# Mutations in a minibinder against SepF

The target was cell division protein SepF from the DPANN group.

Target sequence: MGIFGKVKKGSKEIDIEEYLDTLGLDADDMLEEHADMWVKPMTLEDISDVEAVNNEVKKGNMVILNIQPLYKKNTIKLRQAVSEIKGMVHEINGDIARVTEYKVLVTPARVKVVKE

Starting binder: SKYKILEDTPTEFILEANAKGGIYIHIEITFEPNEENPKKYDVHFALIVDIPKKGGGTERLELDATLGKAVTEKRAKKSYAHNKEFALEIVKD

Modelled complex:
């Protein structure tokens, strides 16, 4: 079910906002879905892990990515993996930044990293 | 890296750490009543990282994020507890 649109109840089609009102719910509160954002630790063990990282960030979560396993295994693959994550981040207007030696922060669009 | 918990209350967690390479990290996680609906809560995450530059001085990275806006108290407490564990993950090696 989408946030907007119509729901079917029996053979009657009703507006989602009207339906919520009949339940005593505020449609604005429901439609302004209180966004949860999680900060999720993830590990980059091989370049195949990039898809999972990208999917988490596209869902609207922040990721702290431990790159140490891939760094120790294959630095060429690590550079490729980071390049792929940078591409995804730029596409969605998110951000990526190193936090410690082996931890990288990846953020969705609604989180901006200020760099000075 | 060495870290220090500056605050650890039911609603505020503040952590600072000194990591390899002279990197300084400050993390603050809070939750508080929403200004528009005080029966709901906002969950905040703030991160500051200071990284030494090769030519001297530091480069500062700052991030402020709302992890939950106008969420129930139960959800705010869950988010707060989860993100406290996560803050420690950032600074542990």
């Amino acid at each position: 079910m989408g946030i907007f649109g119509k729901v079917k109840k029996g053979s009657k089609e009703i507006d989602i906002e009207e339906y919520l009102d009949t339940l005593g719910l505020d449609a604005d509160d429901m439609l302004e879905e209180h966004a949860d954002m999680w900060v999720k630790p993830m590990t980059l063990e091989d370049i195949s892990d990039v898809e999972a990282v990208n999917n988490e960030v596209k869902k609207g979560n922040m990721v702290i990515l431990n790159i140490q396993p891939l760094y120790k295994k294959n630095t060429i693959k690590l550079r490729q993996a980071v390049s792929e994550i940078k591409g995804m981040v730029h596409e969605i207007n998110g951000d990526i930044a190193r936090v410690t030696e082996y931890k990288v922060l990846v953020t969705p669009a609604r989180v901006k990293v200020v760099k000075e | 890296s060495k870290y220090k918990i500056l605050e650890d209350t039911p609603t505020e967690f503040i952590l600072e750490a000194n990591a390899k390479g002279g990197i300084y990290i400050h993390i603050e996680i809070t939750f508080e009543p929403n200004e528009e609906n005080p029966k709901k809560y906002d969950v905040h995450f703030a991160l500051i990282v200071d990284i030494p530059k090769k030519g001297g001085g530091t480069e500062r990275l700052e991030l402020d994020a709302t992890l939950g806006k106008a969420v129930t108290e139960k959800r705010a407490k869950k988010s707060y507890a989860h993100n406290k564990e996560f803050a420690l993950e950032i600074v542990k090696d």

All structures and outcomes below are computed rather than measured, and real binding may differ.

## A65G+G68Q

In the binder's fifth strand, Ala65 rested against the target's Met62 and Val111, while Gly68 grazed its Asp36. Predicted binding was much weaker, and the variant had no reliable placement on the target. Glycine may have loosened the strand, though Gln68 could also have contributed. The starting binder remained the best design so far.

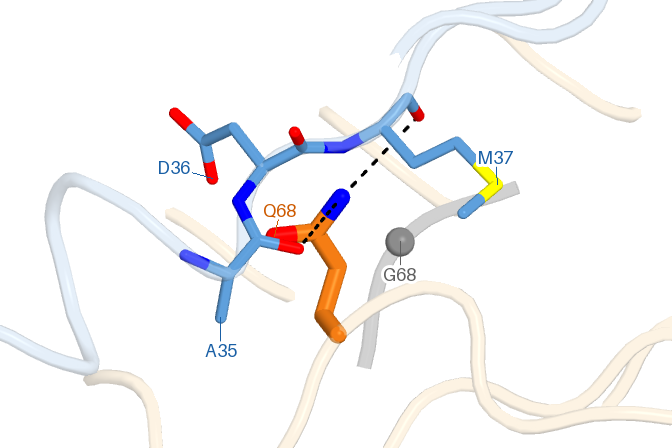
G68Q near the target's Ala35, Asp36 and Met37, with the old side chain gray, the new one orange and target residues blue. Dashes in these pictures mark polar contacts in a single prediction; the text follows the consensus of the predictions, so the two can differ.

## A70N

Further along that strand, Ala70 only brushed the target's His34. The mutation was predicted to be neutral and was not kept. Asn70 made no consistent target contact, suggesting a peripheral position.

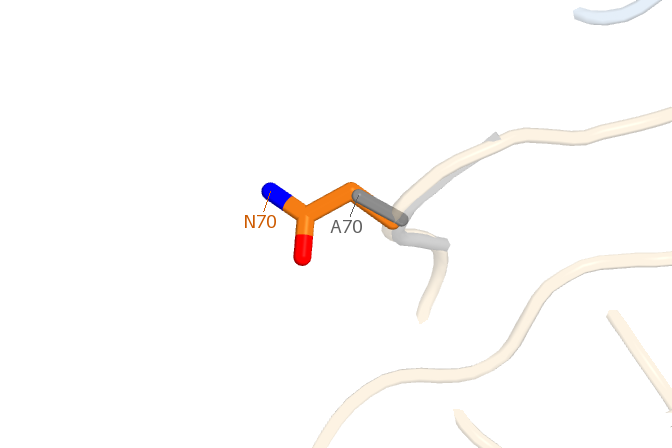
A70N, with no target residue close enough to be drawn.

## R75H

Arg75, in the binder's helix, lay against the target's Asp36 and formed a salt bridge with it. Predicted binding was essentially unchanged, so arginine stayed. His75 still touched Asp36 and hydrogen-bonded to it, so the salt bridge appeared dispensable.

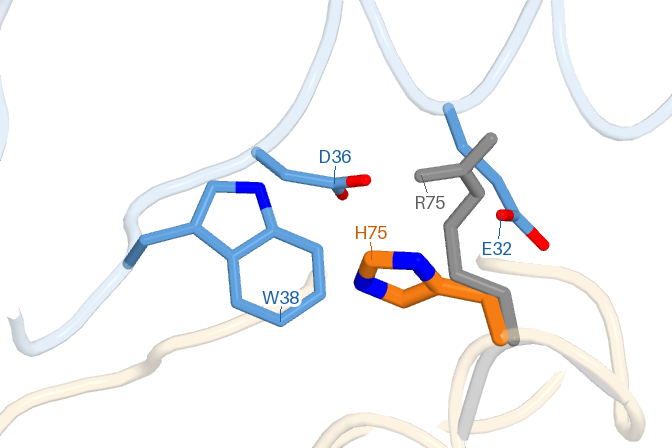
R75H with the target's Glu32, Asp36 and Trp38.

## I90E

Ile90, also in the binder's helix, packed against the target's Ile64. The predicted effect was negative, and the mutation was dropped. Glu90 formed a salt bridge with the target's Lys103 but left Ile64, and the binder's Glu89 lost its backbone hydrogen bond to that lysine. An exposed charge pair probably could not replace the hydrophobic contact.

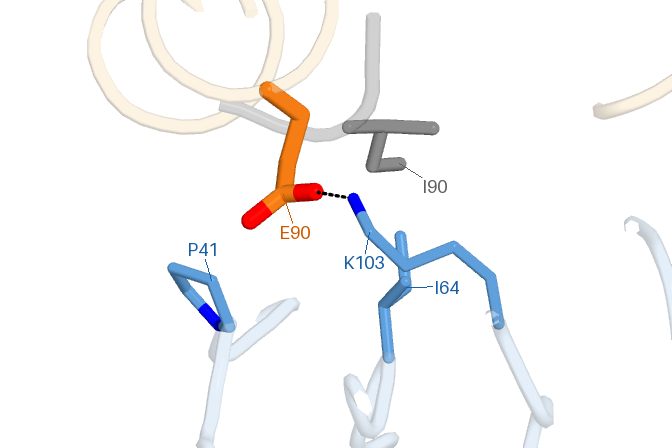
I90E with the target's Pro41, Ile64 and Lys103.

## L63Q

From the fifth strand, the binder's Leu63 reached the target's Met62, Leu105 and Val111. Glutamine was predicted to be strongly deleterious, with no dependable bound arrangement, and was discarded. Burying a polar amide among these hydrophobic side chains was probably costly.

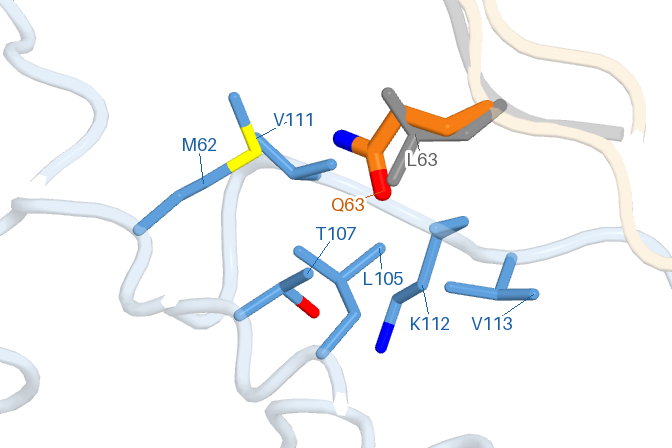
L63Q with the target's Met62, Leu105, Thr107 and Val111 through Val113.

## L47R+R75S

Leu47, in the binder's fourth strand, lightly touched the target's Val99 and Leu105, while Arg75 paired with its Asp36. The variant ranked far worse, could not be placed with confidence and was set aside. A charge beside the hydrophobic patch was the likelier cause, although neither mutation was tested alone.

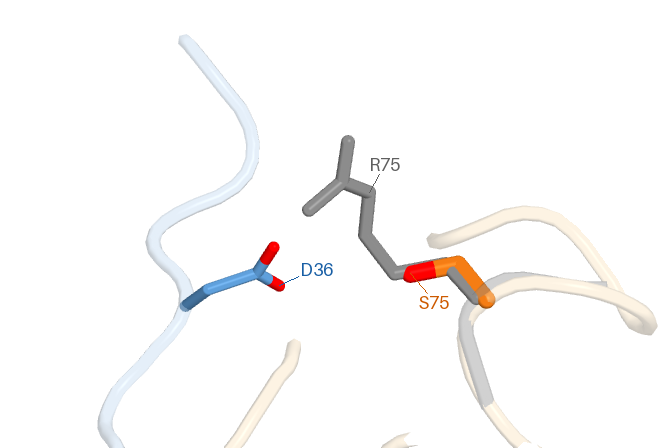
R75S with the target's Asp36.

## L63I+A65L

The binder's Leu63 and Ala65 shared the target's Met62 and Val111, with Leu63 also reaching Leu105. Predicted binding was weaker, and neither mutation was kept. Ile63 traded Met62 for Val113, and Leu65 added the target's Met37. Both remained hydrophobic, so the problem may have been shape, from branching at 63, bulk at 65 or both.

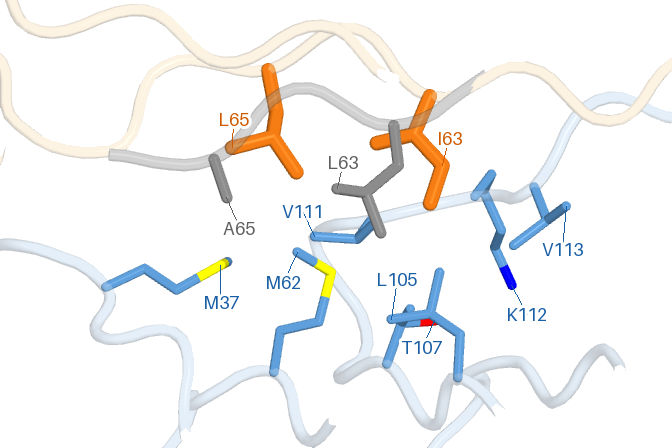
L63I+A65L with the target's Met37, Met62, Leu105, Thr107 and Val111 through Val113.

## R60K

Arg60, in the binder's fifth strand, was hydrogen-bonded to the target's Glu116, backbone to backbone. The variant ranked about level with the best design so far and was not adopted. Lys60 preserved both the bond and the positive charge, which probably explained the tolerance.

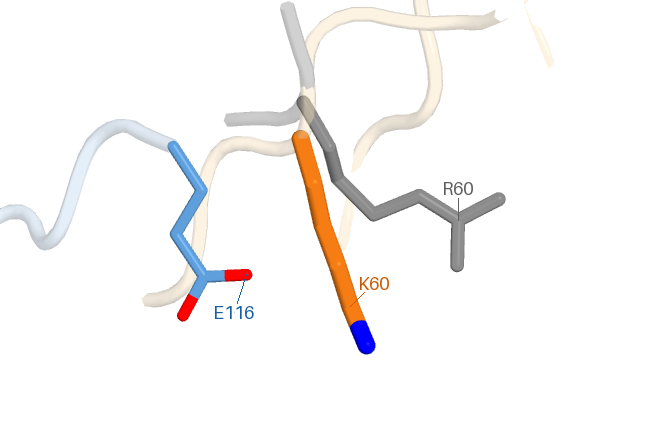
R60K with the target's Glu116.

## A65M

This mutation lengthened the binder's Ala65, which sat against the target's Met62 and Val111. It was expected to hurt badly, so alanine stayed. Met65 kept those partners and added Met37, but the binder's Leu67 and His82 lost their contacts with the target's Val39. The larger side chain may have wedged the neighboring surfaces apart.

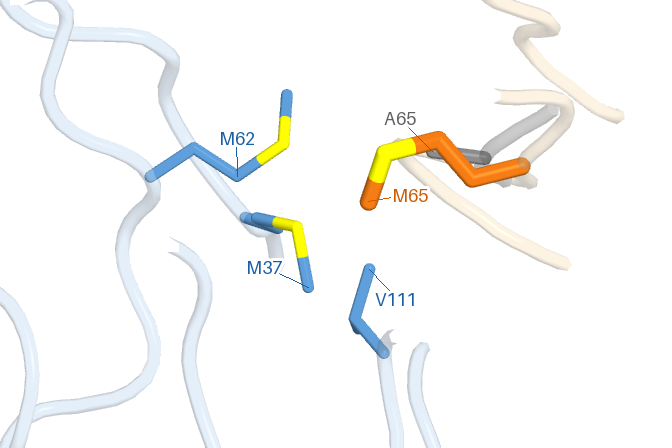
A65M with the target's Met37, Met62 and Val111.

## K40R+V71I

The binder's Lys40, in a loop, had no steady target contact, and its fifth-strand Val71 skimmed the target's His34 and Asp36. Predicted binding was stronger, making this the best design so far.

Arg40 only brushed the target's Glu33, and Ile71 behaved much like valine. Elsewhere, the binder's Thr72 and Lys74 gained contacts with the target's Asp28 and Asp26, respectively. This acidic stretch may have settled closer, but the contacts did not show which mutation mattered.

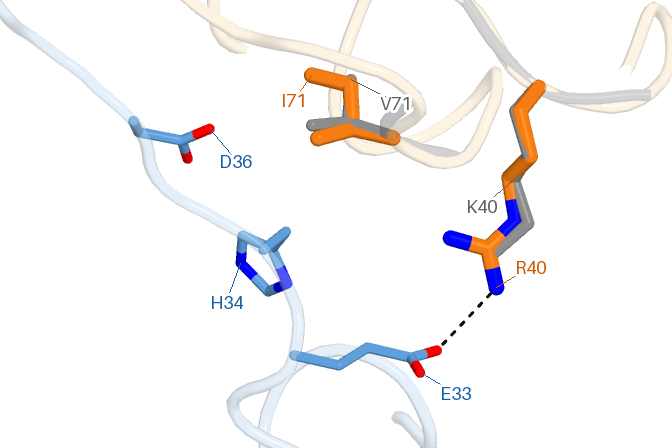
K40R+V71I with the target's Glu33, His34 and Asp36.

## F45P

Phe45, in the binder's fourth strand, leaned on the target's Met62. The predicted effect was strongly negative, no trustworthy complex emerged, and the mutation was dropped. Proline removed both the aromatic ring and a backbone NH, probably disturbing the binder's sheet as well as the contact.

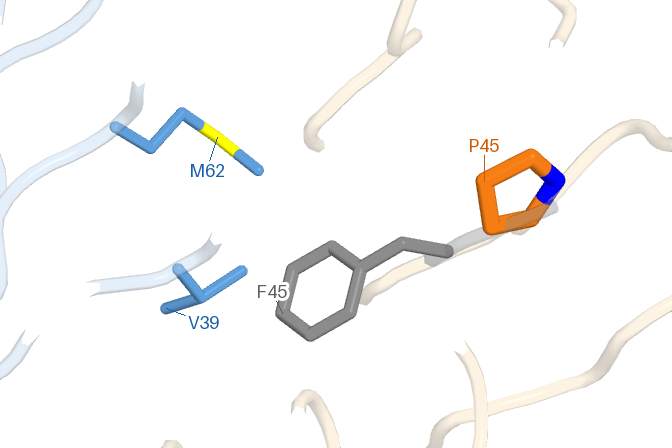
F45P with the target's Val39 and Met62.

## E62R

The binder's Glu62 paired its backbone with the target's Val114, but placed a negative charge near the target's Glu116. The reversal was predicted to be beneficial and joined K40R+V71I in the best design so far. Arg62 kept the backbone bond and lay against Glu116, as the binder's Arg60 now did too. No salt bridge appeared there, so relief of repulsion was the likeliest explanation.

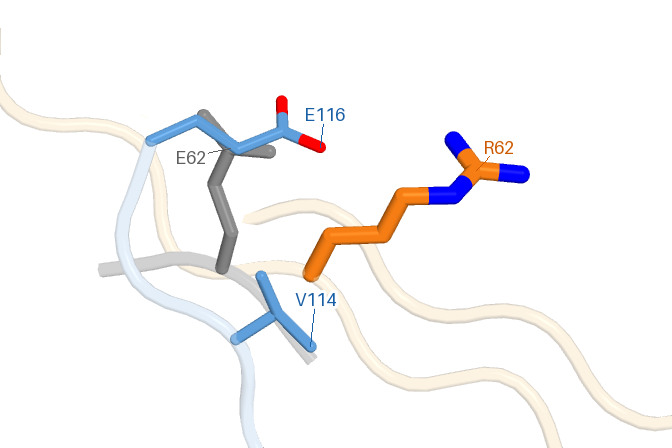
E62R with the target's Val114 and Glu116.

## T66E+R75S

Thr66, in the binder's fifth strand, grazed the target's Met37 and Arg110, while Arg75 now formed salt bridges with its Asp28 and Asp36. The pair was predicted to be neutral and was not retained. Glu66 made a backbone hydrogen bond with Arg110, and Ser75 merely brushed the target's His34. Either the salt bridges contributed little or Glu66 offset their loss.

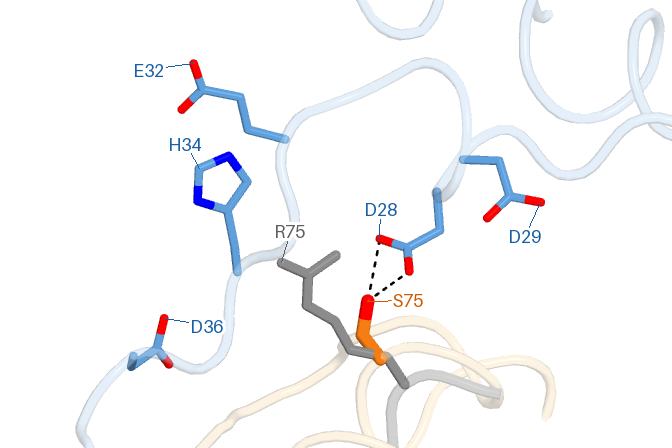
R75S with the target's Asp28, Asp29, Glu32, His34 and Asp36.

## L63F+A87E

The binder's Leu63 nestled among the target's Met62, Leu105 and Val111, whereas Ala87, in the helix, had no consistent target contact. Predicted binding fell sharply, with no reliable docking, and both mutations were discarded. Phenylalanine may have been too bulky for the site, though Glu87 might instead have disturbed the binder's fold.

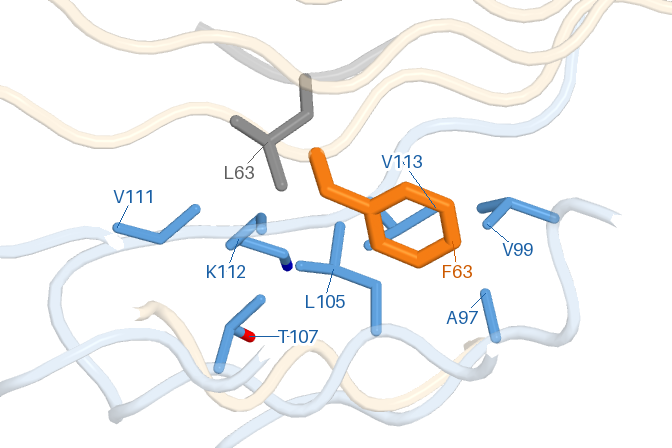
L63F with the target's Ala97, Val99, Leu105, Thr107 and Val111 through Val113.

## A19V+E89D

Ala19, in the binder's second strand, lightly touched the target's Thr100. The binder's Glu89 packed against the target's Pro41 and made a backbone hydrogen bond with its Lys103. The ranking hardly moved, and the pair was left out. Val19 remained marginal, while Asp89 lost Pro41 but kept the bond, which was perhaps enough.

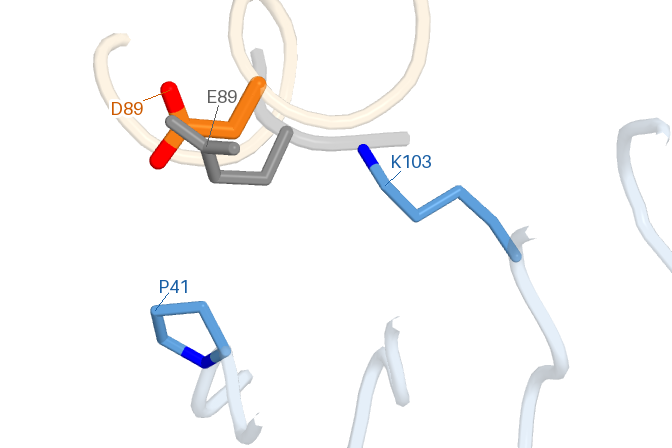
E89D with the target's Pro41 and Lys103.

## N83A

Asn83, in the binder's helix, hydrogen-bonded to the backbone of the target's Val39. With alanine, predicted binding was much stronger, and the variant became the best design so far.

Ala83 barely reached Val39, but other binder residues gained target contacts: Leu67 with Val39, Arg75 with Trp38 and Phe86 with Met62. A smaller, helix-favoring residue probably let the helix seat better, outweighing the lost hydrogen bond.

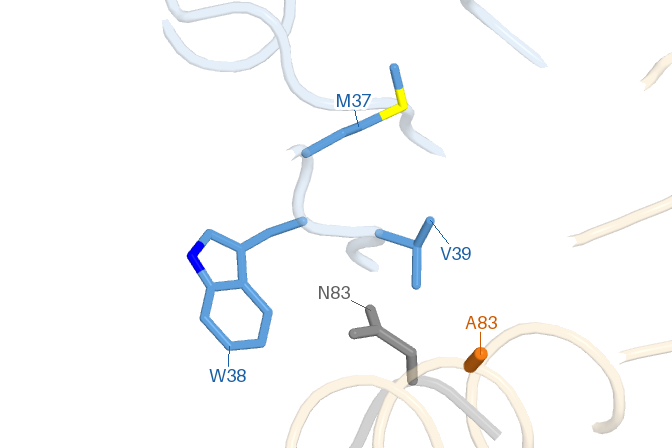
N83A with the target's Met37, Trp38 and Val39.

## V49M

Val49, in the binder's fourth strand, rested on the target's Val99. The mutation was expected neither to help nor to hurt, so valine stayed. Met49 kept that contact, and the binder gained others along the target's Val99 through Glu101, but its Leu63 lost the target's Leu105. These shifts may have cancelled out.

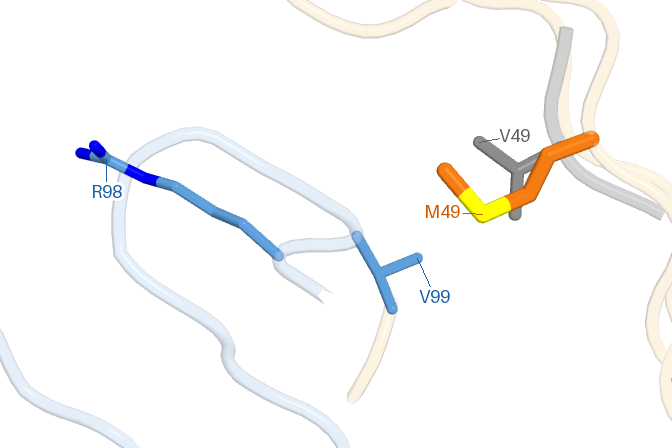
V49M with the target's Arg98 and Val99.

## I25K+E89G

Ile25, in the binder's third strand, skimmed the target's Val99 and Thr100, while Glu89 engaged its Pro41 and Lys103. The variant ranked far worse and was not kept.

Lys25 packed against Thr100, but Gly89 lost Pro41 and the hydrogen bond to Lys103. The salt bridge between the binder's Lys20 and the target's Glu101 also disappeared. Glycine may have frayed the helix, or lysine may have disrupted packing near Val99, but their effects were not separated.

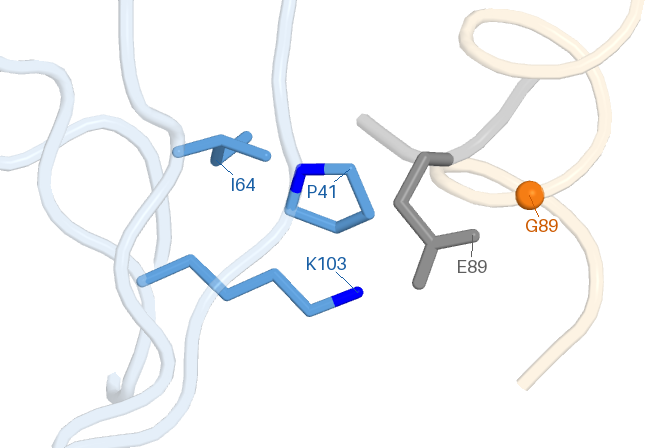
E89G with the target's Pro41, Ile64 and Lys103.

## The final design and what SepF favors

The overall best design carried K40R+E62R+V71I+N83A. It ranked far better than the start, and its predicted interface was confident.

Final binder: SKYKILEDTPTEFILEANAKGGIYIHIEITFEPNEENPKRYDVHFALIVDIPKKGGGTERLRLDATLGKAITEKRAKKSYAHAKEFALEIVKD

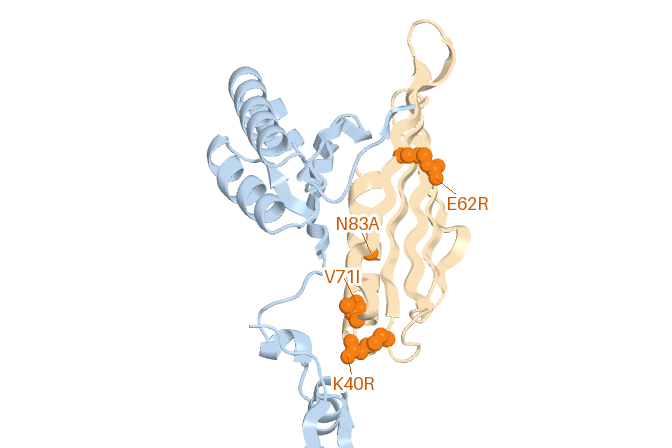
The final complex, with the target pale blue, the binder pale orange and side chains that differ from the start shown as orange spheres.

The predictions favored a binder strand anchored by backbone hydrogen bonds, from positions 60, 62 and 67 to the target's Glu116, Val114 and Met37, respectively. Between these anchors, leucine at 63 and alanine at 65 best suited the hydrophobic surface formed by the target's Met62, Leu105 and Val111. The binder's Phe45 also covered Met62. Every variant that altered 45, 63 or 65 ranked worse.

On the binder's helix, the predictions favored a small alanine at 83 and a hydrophobic residue at 90, facing the target's Ile64. Between them, Phe86 covered a broad patch including the target's Val39, Met62 and Ile64, although it was never mutated.

At the rim, arginine was preferred to glutamate at binder position 62, near the target's Glu116. The binder's Arg40 ended up in a salt bridge with the target's Glu17, but its own contribution was not isolated. Binder positions 49, 60, 70 and 75 tolerated substitution.

The predictions argued against polar groups in the hydrophobic patch, extra bulk at 65 and proline in the sheet. More tentatively, they also disfavored a large ring at 63, a charge at 47 and glycine at 65 or 89.